Designing an antibody Fv against a DUF4936 family protein

The target is a DUF4936 family protein from Aquabacterium: MRSLYVYYKVEPAQADALREAVYRWHQGLRNDMPGLVAALHQRADTAVPGPLTWMETYHFNGHPSAQAWAAFEQLLEAQAAGLPPGILGPRHVERFDRLHAARNHD

The starting Fv, with VH and VL each numbered sequentially: VH: QVQLVQSGAEVKKPGASVKVSCKASGYTGKFYLIEWVRQAPRQGLEWMGEIAQVIGITRLNQKFKDRVTMTRDTSTSTVYMELSSLRSEDTAVYYCARSDILSPMEYWGQGTLVTVSS VL: DIVMTQTPLSLSVTPGQPASISCRSSQSLSDSDGYSFLYWYLHKPGQPPQLLIYEASNRASGVPDRFSGSGSGTDFTLKISRVEAEDVGVYYCMQTFDFKITFGGGTKVEIK

Computed backbone of the complex, before any changes:
């Protein structure tokens, strides 16, 4: 299973508006893409004052092909350009393939 | 249900270009790829490339990259494949197929015969 | 390129008898979770190709249960438990593990 992690710095004064925009954006993506799991996180223990660090996480309940993943990443980049201001510097993208998932007694 | 309807058969001379259309109907989801696959007489299936309909980004088989252009018209849900500098070996049936994010090439068009002859 | 090799090139089958088609890839098509990016299509005369099997072993919607897929890594098999006249055509394996989609050379199935 592949996961995509996208992280960047955020200007605190613009964070609330940006968070709402990302929320609406992720709702639209989920509506358009069966099995998409998208979430937005903030790094804990960020010094104040100072920029925030946010991380978007993406995976699918299913197995997108290499072509589907590549197209999805390009879509994310294109649509992220339309977000309201608040992102400082580049959006960093990292790709991880799951090696193992431990089963809990759930 | 999703349907893909292609433009009609074409006869072309060597050196010409052909542009085949593929119109999607039967709406399910907005993010998908249109693949182009051809079959020459007595040959197997050959992938030519794809276009992501929403964003217009293409990925092409290197064999064709200098001769193939793929475009789309989002207002009519139509994609186009144009093959230039046609040769007799380009005589084939050309198919479009829809890949959703989790299901590659599940829906296929009826095919378009392109005949290249002098 | 990932090369896909199918065997046999053709089969002639008595109606009601089983058929088995092999597909071998030049590199593994399976991810670390064991899922395989391997698909089977049937190209009947006068029709476009149709998806039969996705992810090596799952039947597509509307595909009869006489069709089954198996395999992982580099070796995959399509089985038809009882061949019917409507199963005539050319069977192709296809991979989406790599950016460049490739098909096997095809296996023609005929009724004798």
């Amino acid at each position: 299973m592949r996961s995509l992690y996208v992280y960047y710095k955020v200007e605190p004064a613009q964070a609330d508006a940006l968070r709402e925009a990302v929320y609406r954006w992720h709702q639209g993506l989920r509506n358009d893409m069966p099995g998409l799991v998208a979430a937005l996180h903030q790094r804990a223990d960020t010094a104040v004052p100072g920029p925030l660090t946010w991380m978007e996480t993406y995976h699918f309940n299913g197995h997108p092909s290499a072509q589907a993943w590549a197209a999805f990443e390009q879509l994310l980049e294109a649509q992220a350009a339309g977000l309201p201001p608040g992102i400082l510097g580049p959006r960093h993208v990292e790709r991880f393939d799951r090696l193992h998932a431990a089963r809990n007694h759930d | 249900q999703v349907q893909l309807v292609q433009s009609g058969a074409e006869v072309k001379k060597p050196g010409a270009s052909v542009k085949v259309s593929c119109k999607a109907s039967g709406y399910t989801g907005k993010f998908y790829l249109i693949e182009w696959v051809r079959q020459a007489p007595r040959q197997g299936l050959e992938w030519m490339g794809e276009i992501a309909q929403v964003i217009g980004i293409t990925r092409l088989n290197q064999k064709f990259k200098d001769r193939v252009t793929m475009t789309r018209d989002t207002s009519t849900s139509t994609v186009y494949m144009e093959l230039s500098s046609l040769r007799s070996e380009d005589t084939a049936v050309y198919y479009c197929a829809r890949s959703d994010i989790l299901s590659p090439m599940e829906y296929w068009g009826q095919g378009t015969l392109v005949t290249v002859s002098s | 390129d990932i090369v896909m090799t199918q065997t046999p090139l053709s089969l002639s089958v008595t109606p009601g008898q089983p058929a088995s088609i092999s597909c071998r890839s030049s590199q593994s098509l399976s991810d670390s979770d064991g899922y395989s990016f391997l698909y089977w299509y049937l190209h009947k005369p006068g029709q476009p190709p149709q998806l039969l099997i996705y992810e090596a072993s799952n039947r597509a919607s509307g595909v009869p249960d006489r069709f089954s897929g198996s395999g992982s890594g580099t070796d995959f098999t399509l089985k038809i438990s009882r061949v019917e006249a409507e199963d005539v055509g050319v069977y192709y394996c296809m991979q989406t593990f790599d950016f460049k989609i490739t098909f096997g050379g095809g296996t023609k199935v005929e009724i004798k």

Every structure and outcome here is a computed prediction, and none has been measured.

Round 1. Is the VL Y35->H variant expected to keep, gain or lose binding to the target?

Result: Likely to keep it. In CDR-L1, tyrosine rests against target H63. Histidine holds that contact and adds a hydrogen bond to it, without evident benefit. The starting design remains the baseline.

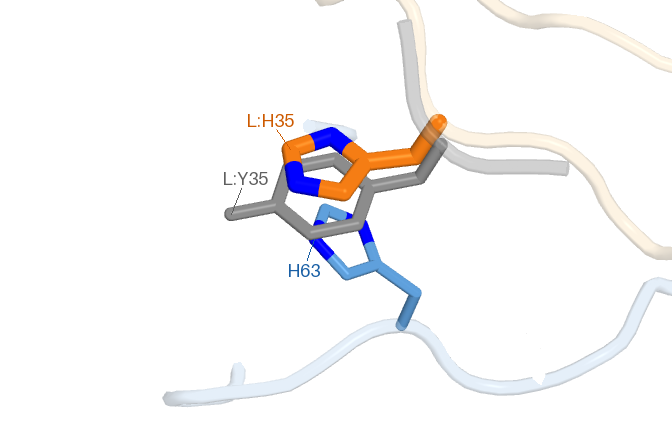
VL Y35->H beside target H63, with the old side chain gray, the new one orange and the target blue. Each close-up shows one of several predicted models, with close polar atoms joined by dashes; a bond that most other predictions lack is treated as absent in the text.

Round 2. Is predicted binding preserved, improved or reduced following VL F99->L?

Result: Improved. The CDR-L3 phenylalanine touches target A66 and A70. Leucine gives up A70 while keeping A66 and a backbone hydrogen bond to target Q67. A smaller side chain may sit more comfortably against this helix, though the contacts alone do not explain the gain. The mutation joins the baseline.

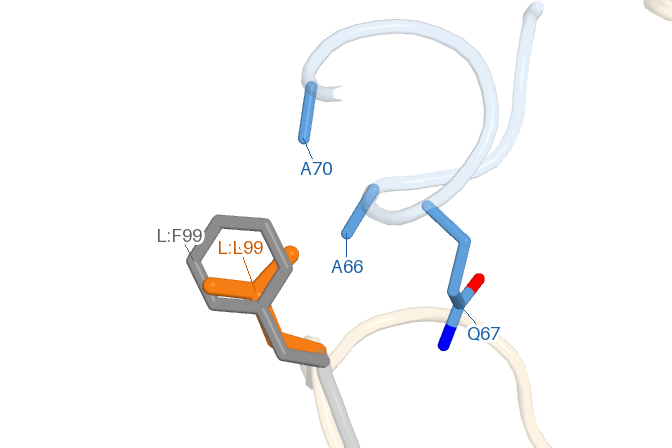
VL F99->L with target A66, Q67 and A70.

Round 3. Can we make VL F97->Y without expecting to lose binding?

Result: Yes, binding is predicted to hold steady. Either ring at this CDR-L3 position only grazes target A66, and the added hydroxyl finds no partner on the target. The baseline keeps phenylalanine.

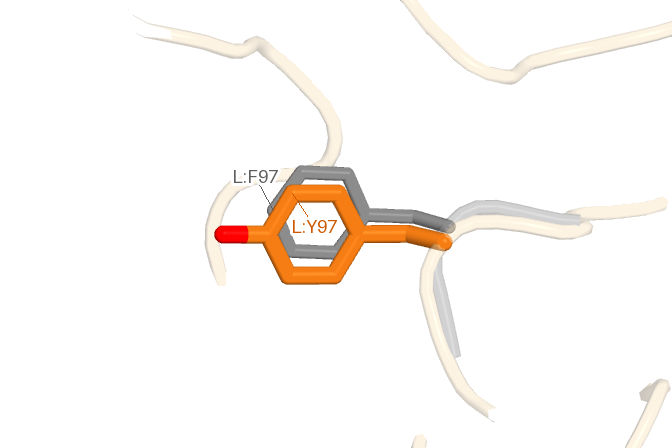
VL F97->Y, with no target residue near enough to draw.

Round 4. Should we expect VL D98->L to keep, gain or lose binding?

Result: Likely to keep it. Aspartate and leucine both make a backbone hydrogen bond from CDR-L3 to target Q67, which plausibly explains why removing the charge matters little. Aspartate stays.

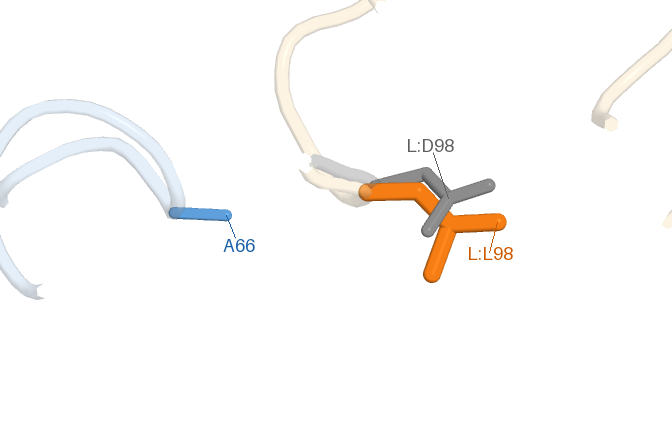
VL D98->L near target A66.

Round 5. Does VH I57->V preserve, improve or reduce modelled binding?

Result: Preserved. Valine is one carbon smaller than isoleucine but still reaches target Q74 from CDR-H2, so that carbon appears dispensable. The baseline is unchanged.

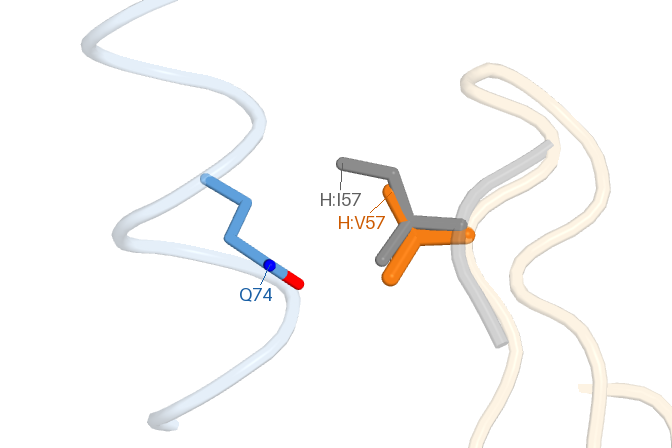
VH I57->V beside target Q74.

Round 6. Can we introduce VH G29->L without a predicted loss of binding?

Result: Yes, binding is expected to stay level. Glycine in CDR-H1 only brushes target D32, whereas leucine reaches P34 in a target loop. That hydrophobic contact is apparently too little to matter, and leucine is not adopted.

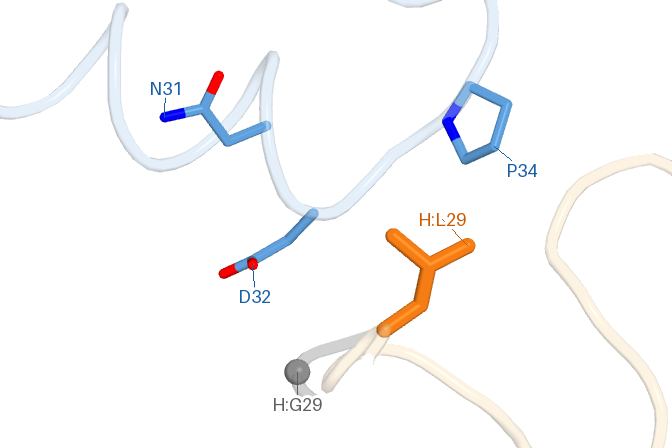
VH G29->L with target N31, D32 and P34.

Round 7. Is VL D98->K expected to keep, gain or lose binding?

Result: Likely to keep it. The backbone hydrogen bond to target Q67 survives the charge reversal. Acidic, hydrophobic and basic residues have now fared alike here, suggesting that the main chain does the work. Aspartate remains in the baseline.

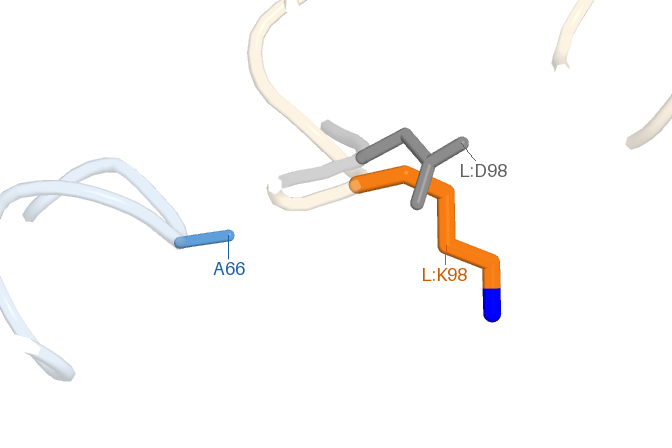
VL D98->K near target A66.

Round 8. Is predicted binding preserved, improved or reduced following VH G29->Y / VL Y35->V?

Result: Improved. Where glycine offered almost nothing, VH Y29 lies across target D32, M33 and P34, at the point where a helix gives way to a loop. VH K30 gains a hydrogen bond between its backbone and that of target D32, and VH I101 and L102 in CDR-H3 now meet target P34. VL V35 keeps tyrosine's contact with target H63, although VL D31 loses its hydrogen bond to that histidine. Both mutations enter the baseline, and this round alone cannot divide the credit.

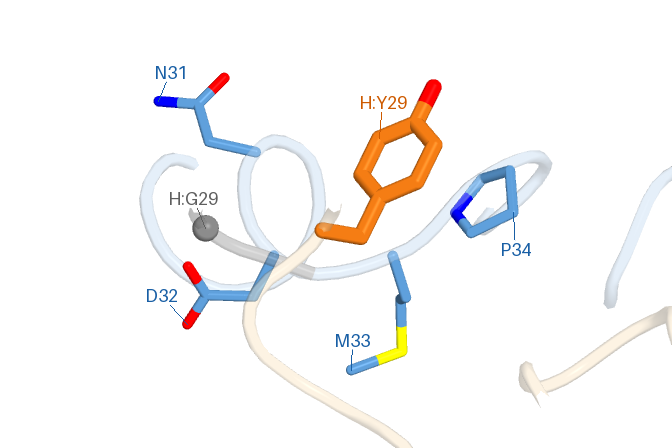
VH G29->Y with target N31, D32, M33 and P34, the old binder overlaid on the new pose.

Round 9. Can we make VH S99->Q without expecting binding to suffer?

Result: Yes, predicted binding holds. This CDR-H3 serine has no consistent contact with the target. Glutamine reaches far enough to hydrogen-bond with target S65, but VH L102 loses touch with target H63. The changes may offset each other, and serine stays.

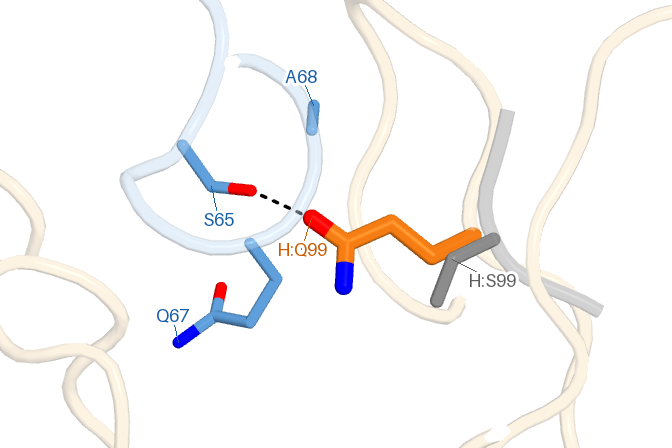
VH S99->Q with target S65, Q67 and A68.

Round 10. Would we expect VL F37->N to keep, gain or lose binding?

Result: Likely to keep it. Phenylalanine sits against target H63 and S65, while the smaller, polar asparagine just skims S65. Elsewhere in CDR-L1, VL S32 picks up target D97 and VL D33 picks up target H63, perhaps compensating. The baseline retains phenylalanine.

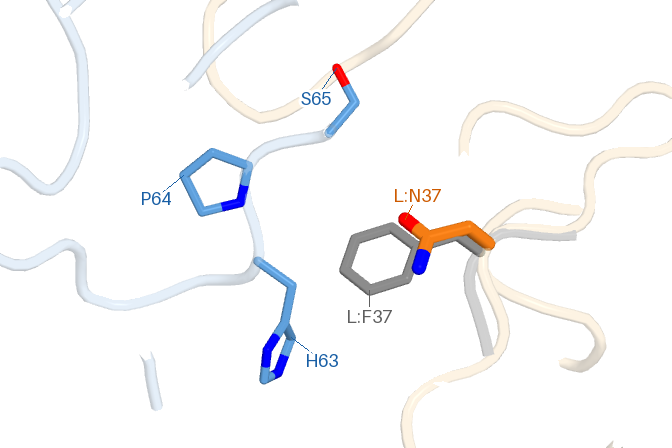
VL F37->N with target H63, P64 and S65.

Round 11. Is modelled binding preserved, improved or reduced by the reversal VL V35->Y?

Result: Preserved. Both side chains contact target H63. Since restoring tyrosine costs nothing evident, the gain in round 8 appears to belong to VH G29->Y. Valine is carried forward.

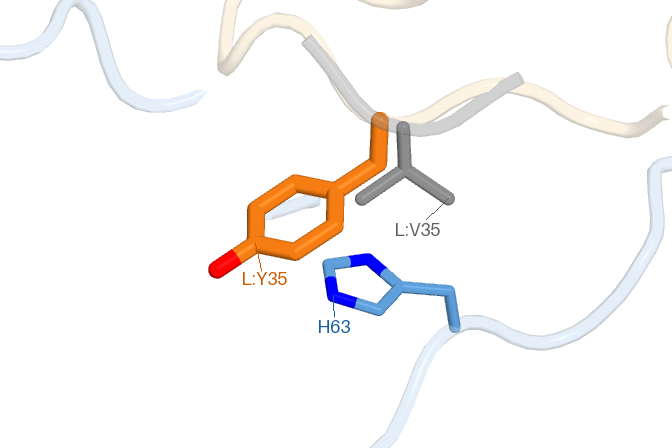
VL V35->Y beside target H63.

Round 12. Can we introduce VH L33->F without expecting to lose binding?

Result: No, binding is predicted to drop. Leucine in CDR-H1 fits against target Q67 and A71. Phenylalanine keeps A71 but trades Q67 for A68, and a new contact between VH D100 and target P34 does not rescue it. The rigid ring may be too bulky against this helix, or the Q67 contact may matter. Leucine stays.

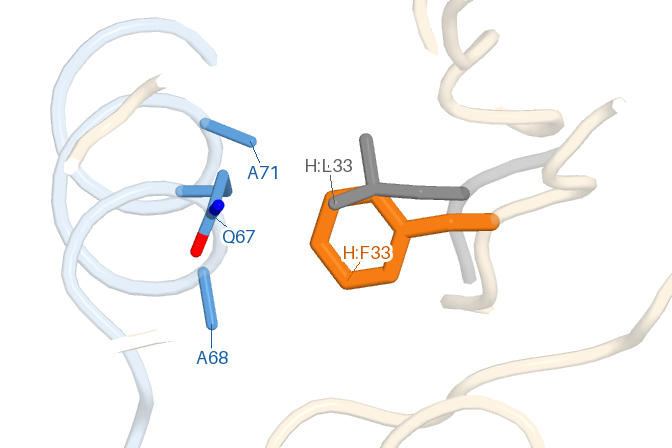
VH L33->F with target Q67, A68 and A71.

Round 13. Is VH A52->L expected to keep, gain or lose binding?

Result: Likely to gain binding. Alanine in CDR-H2 scarcely reaches target A71, while leucine settles against it. The small target alanine presumably leaves room on the helix surface that a longer hydrophobic side chain can fill. The gain comes despite VH I55 losing contact with target Q74, and leucine joins the baseline.

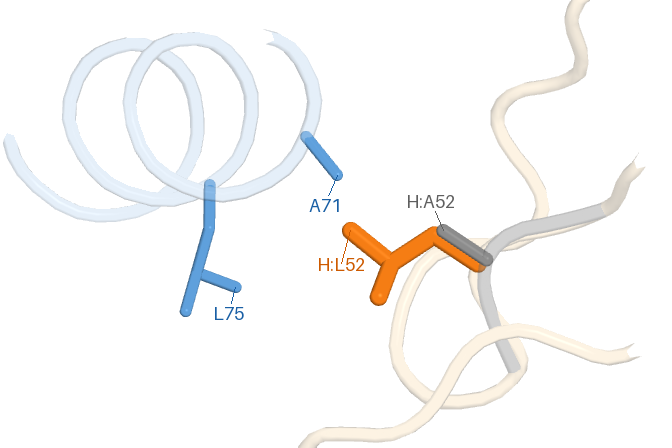
VH A52->L with target A71 and L75.

Round 14. Is predicted binding preserved, improved or reduced by the reversal VH Y29->G?

Result: Reduced. Glycine forfeits the ring's contacts with target D32, M33 and P34. VH K30 and F31 also lose their main-chain hydrogen bonds to target D32, and VH I101 parts from target P34. Tyrosine therefore seems both to cover this patch and to hold its neighbours against it. It remains in the baseline.

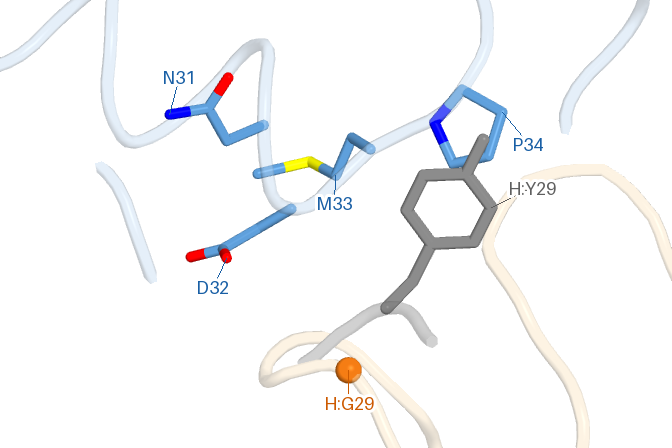
VH Y29->G with target N31, D32, M33 and P34.

Round 15. Can we make VH I57->T / VL K100->L without a predicted loss of binding?

Result: Yes, binding is expected to hold steady. Threonine replaces isoleucine's packing against target Q74 with a hydrogen bond, and VH I55 regains contact with that glutamine. In CDR-L3, lysine and leucine alike only graze target Q67. Neither mutation is carried forward.

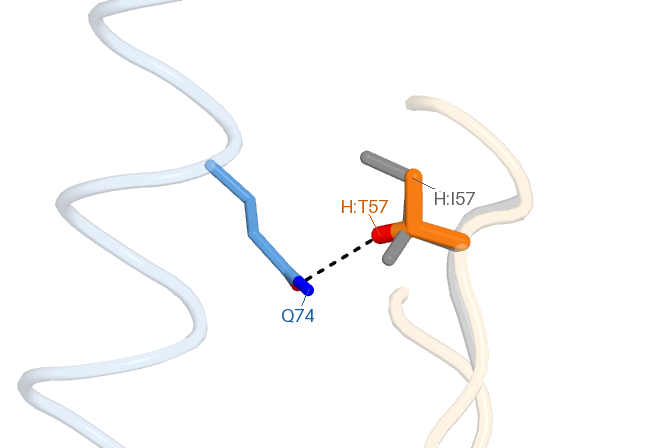
VH I57->T beside target Q74.

The best design is the baseline reached in round 13, carrying VH G29->Y / VH A52->L / VL Y35->V / VL F99->L. Its predicted binding is far better than that of the starting Fv, and its interface is modelled with confidence.

Its sequence is: VH: QVQLVQSGAEVKKPGASVKVSCKASGYTYKFYLIEWVRQAPRQGLEWMGEILQVIGITRLNQKFKDRVTMTRDTSTSTVYMELSSLRSEDTAVYYCARSDILSPMEYWGQGTLVTVSS VL: DIVMTQTPLSLSVTPGQPASISCRSSQSLSDSDGVSFLYWYLHKPGQPPQLLIYEASNRASGVPDRFSGSGSGTDFTLKISRVEAEDVGVYYCMQTFDLKITFGGGTKVEIK

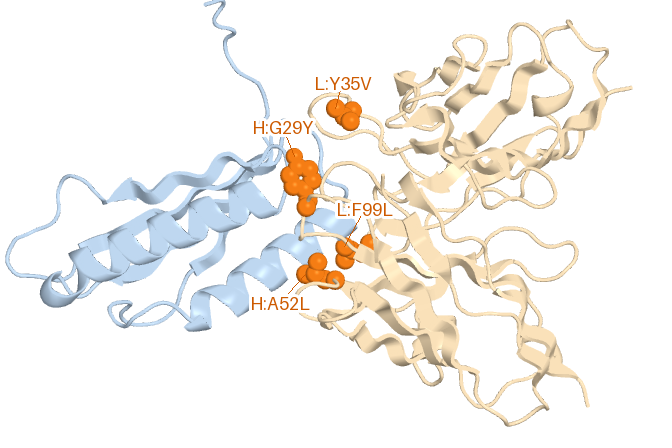
The final complex, with the target pale blue, the binder pale orange and side chains that differ from the start as orange spheres.

What, then, does this target want from a binder? The predictions favor a broad aromatic side chain at VH 29, covering target D32 to P34 and apparently supporting backbone hydrogen bonds from VH K30 and F31. Tyrosine serves, whereas leucine does no better than glycine. Along the target helix from A66 to L75, they favor medium-sized aliphatic residues: leucine over alanine at VH 52, and leucine over phenylalanine at VH 33 and VL 99.

The modelled interface also rests on positions that were never varied. VH F31 lies among target M33, A71, F72 and L75, while VH I101 and L102 cover target P34 and the stretch from F60 to P64. VL D33 forms a salt bridge with target R98, and the backbone of VL T96 hydrogen-bonds to target A66.

The predictions tolerate the substitutions tried at VH 57 and 99 and at VL 35, 37, 97, 98 and 100, and new hydrogen bonds to target H63, S65 or Q74 bring no clear gain. What they disfavor is stripping the ring from VH 29 or putting phenylalanine at VH 33.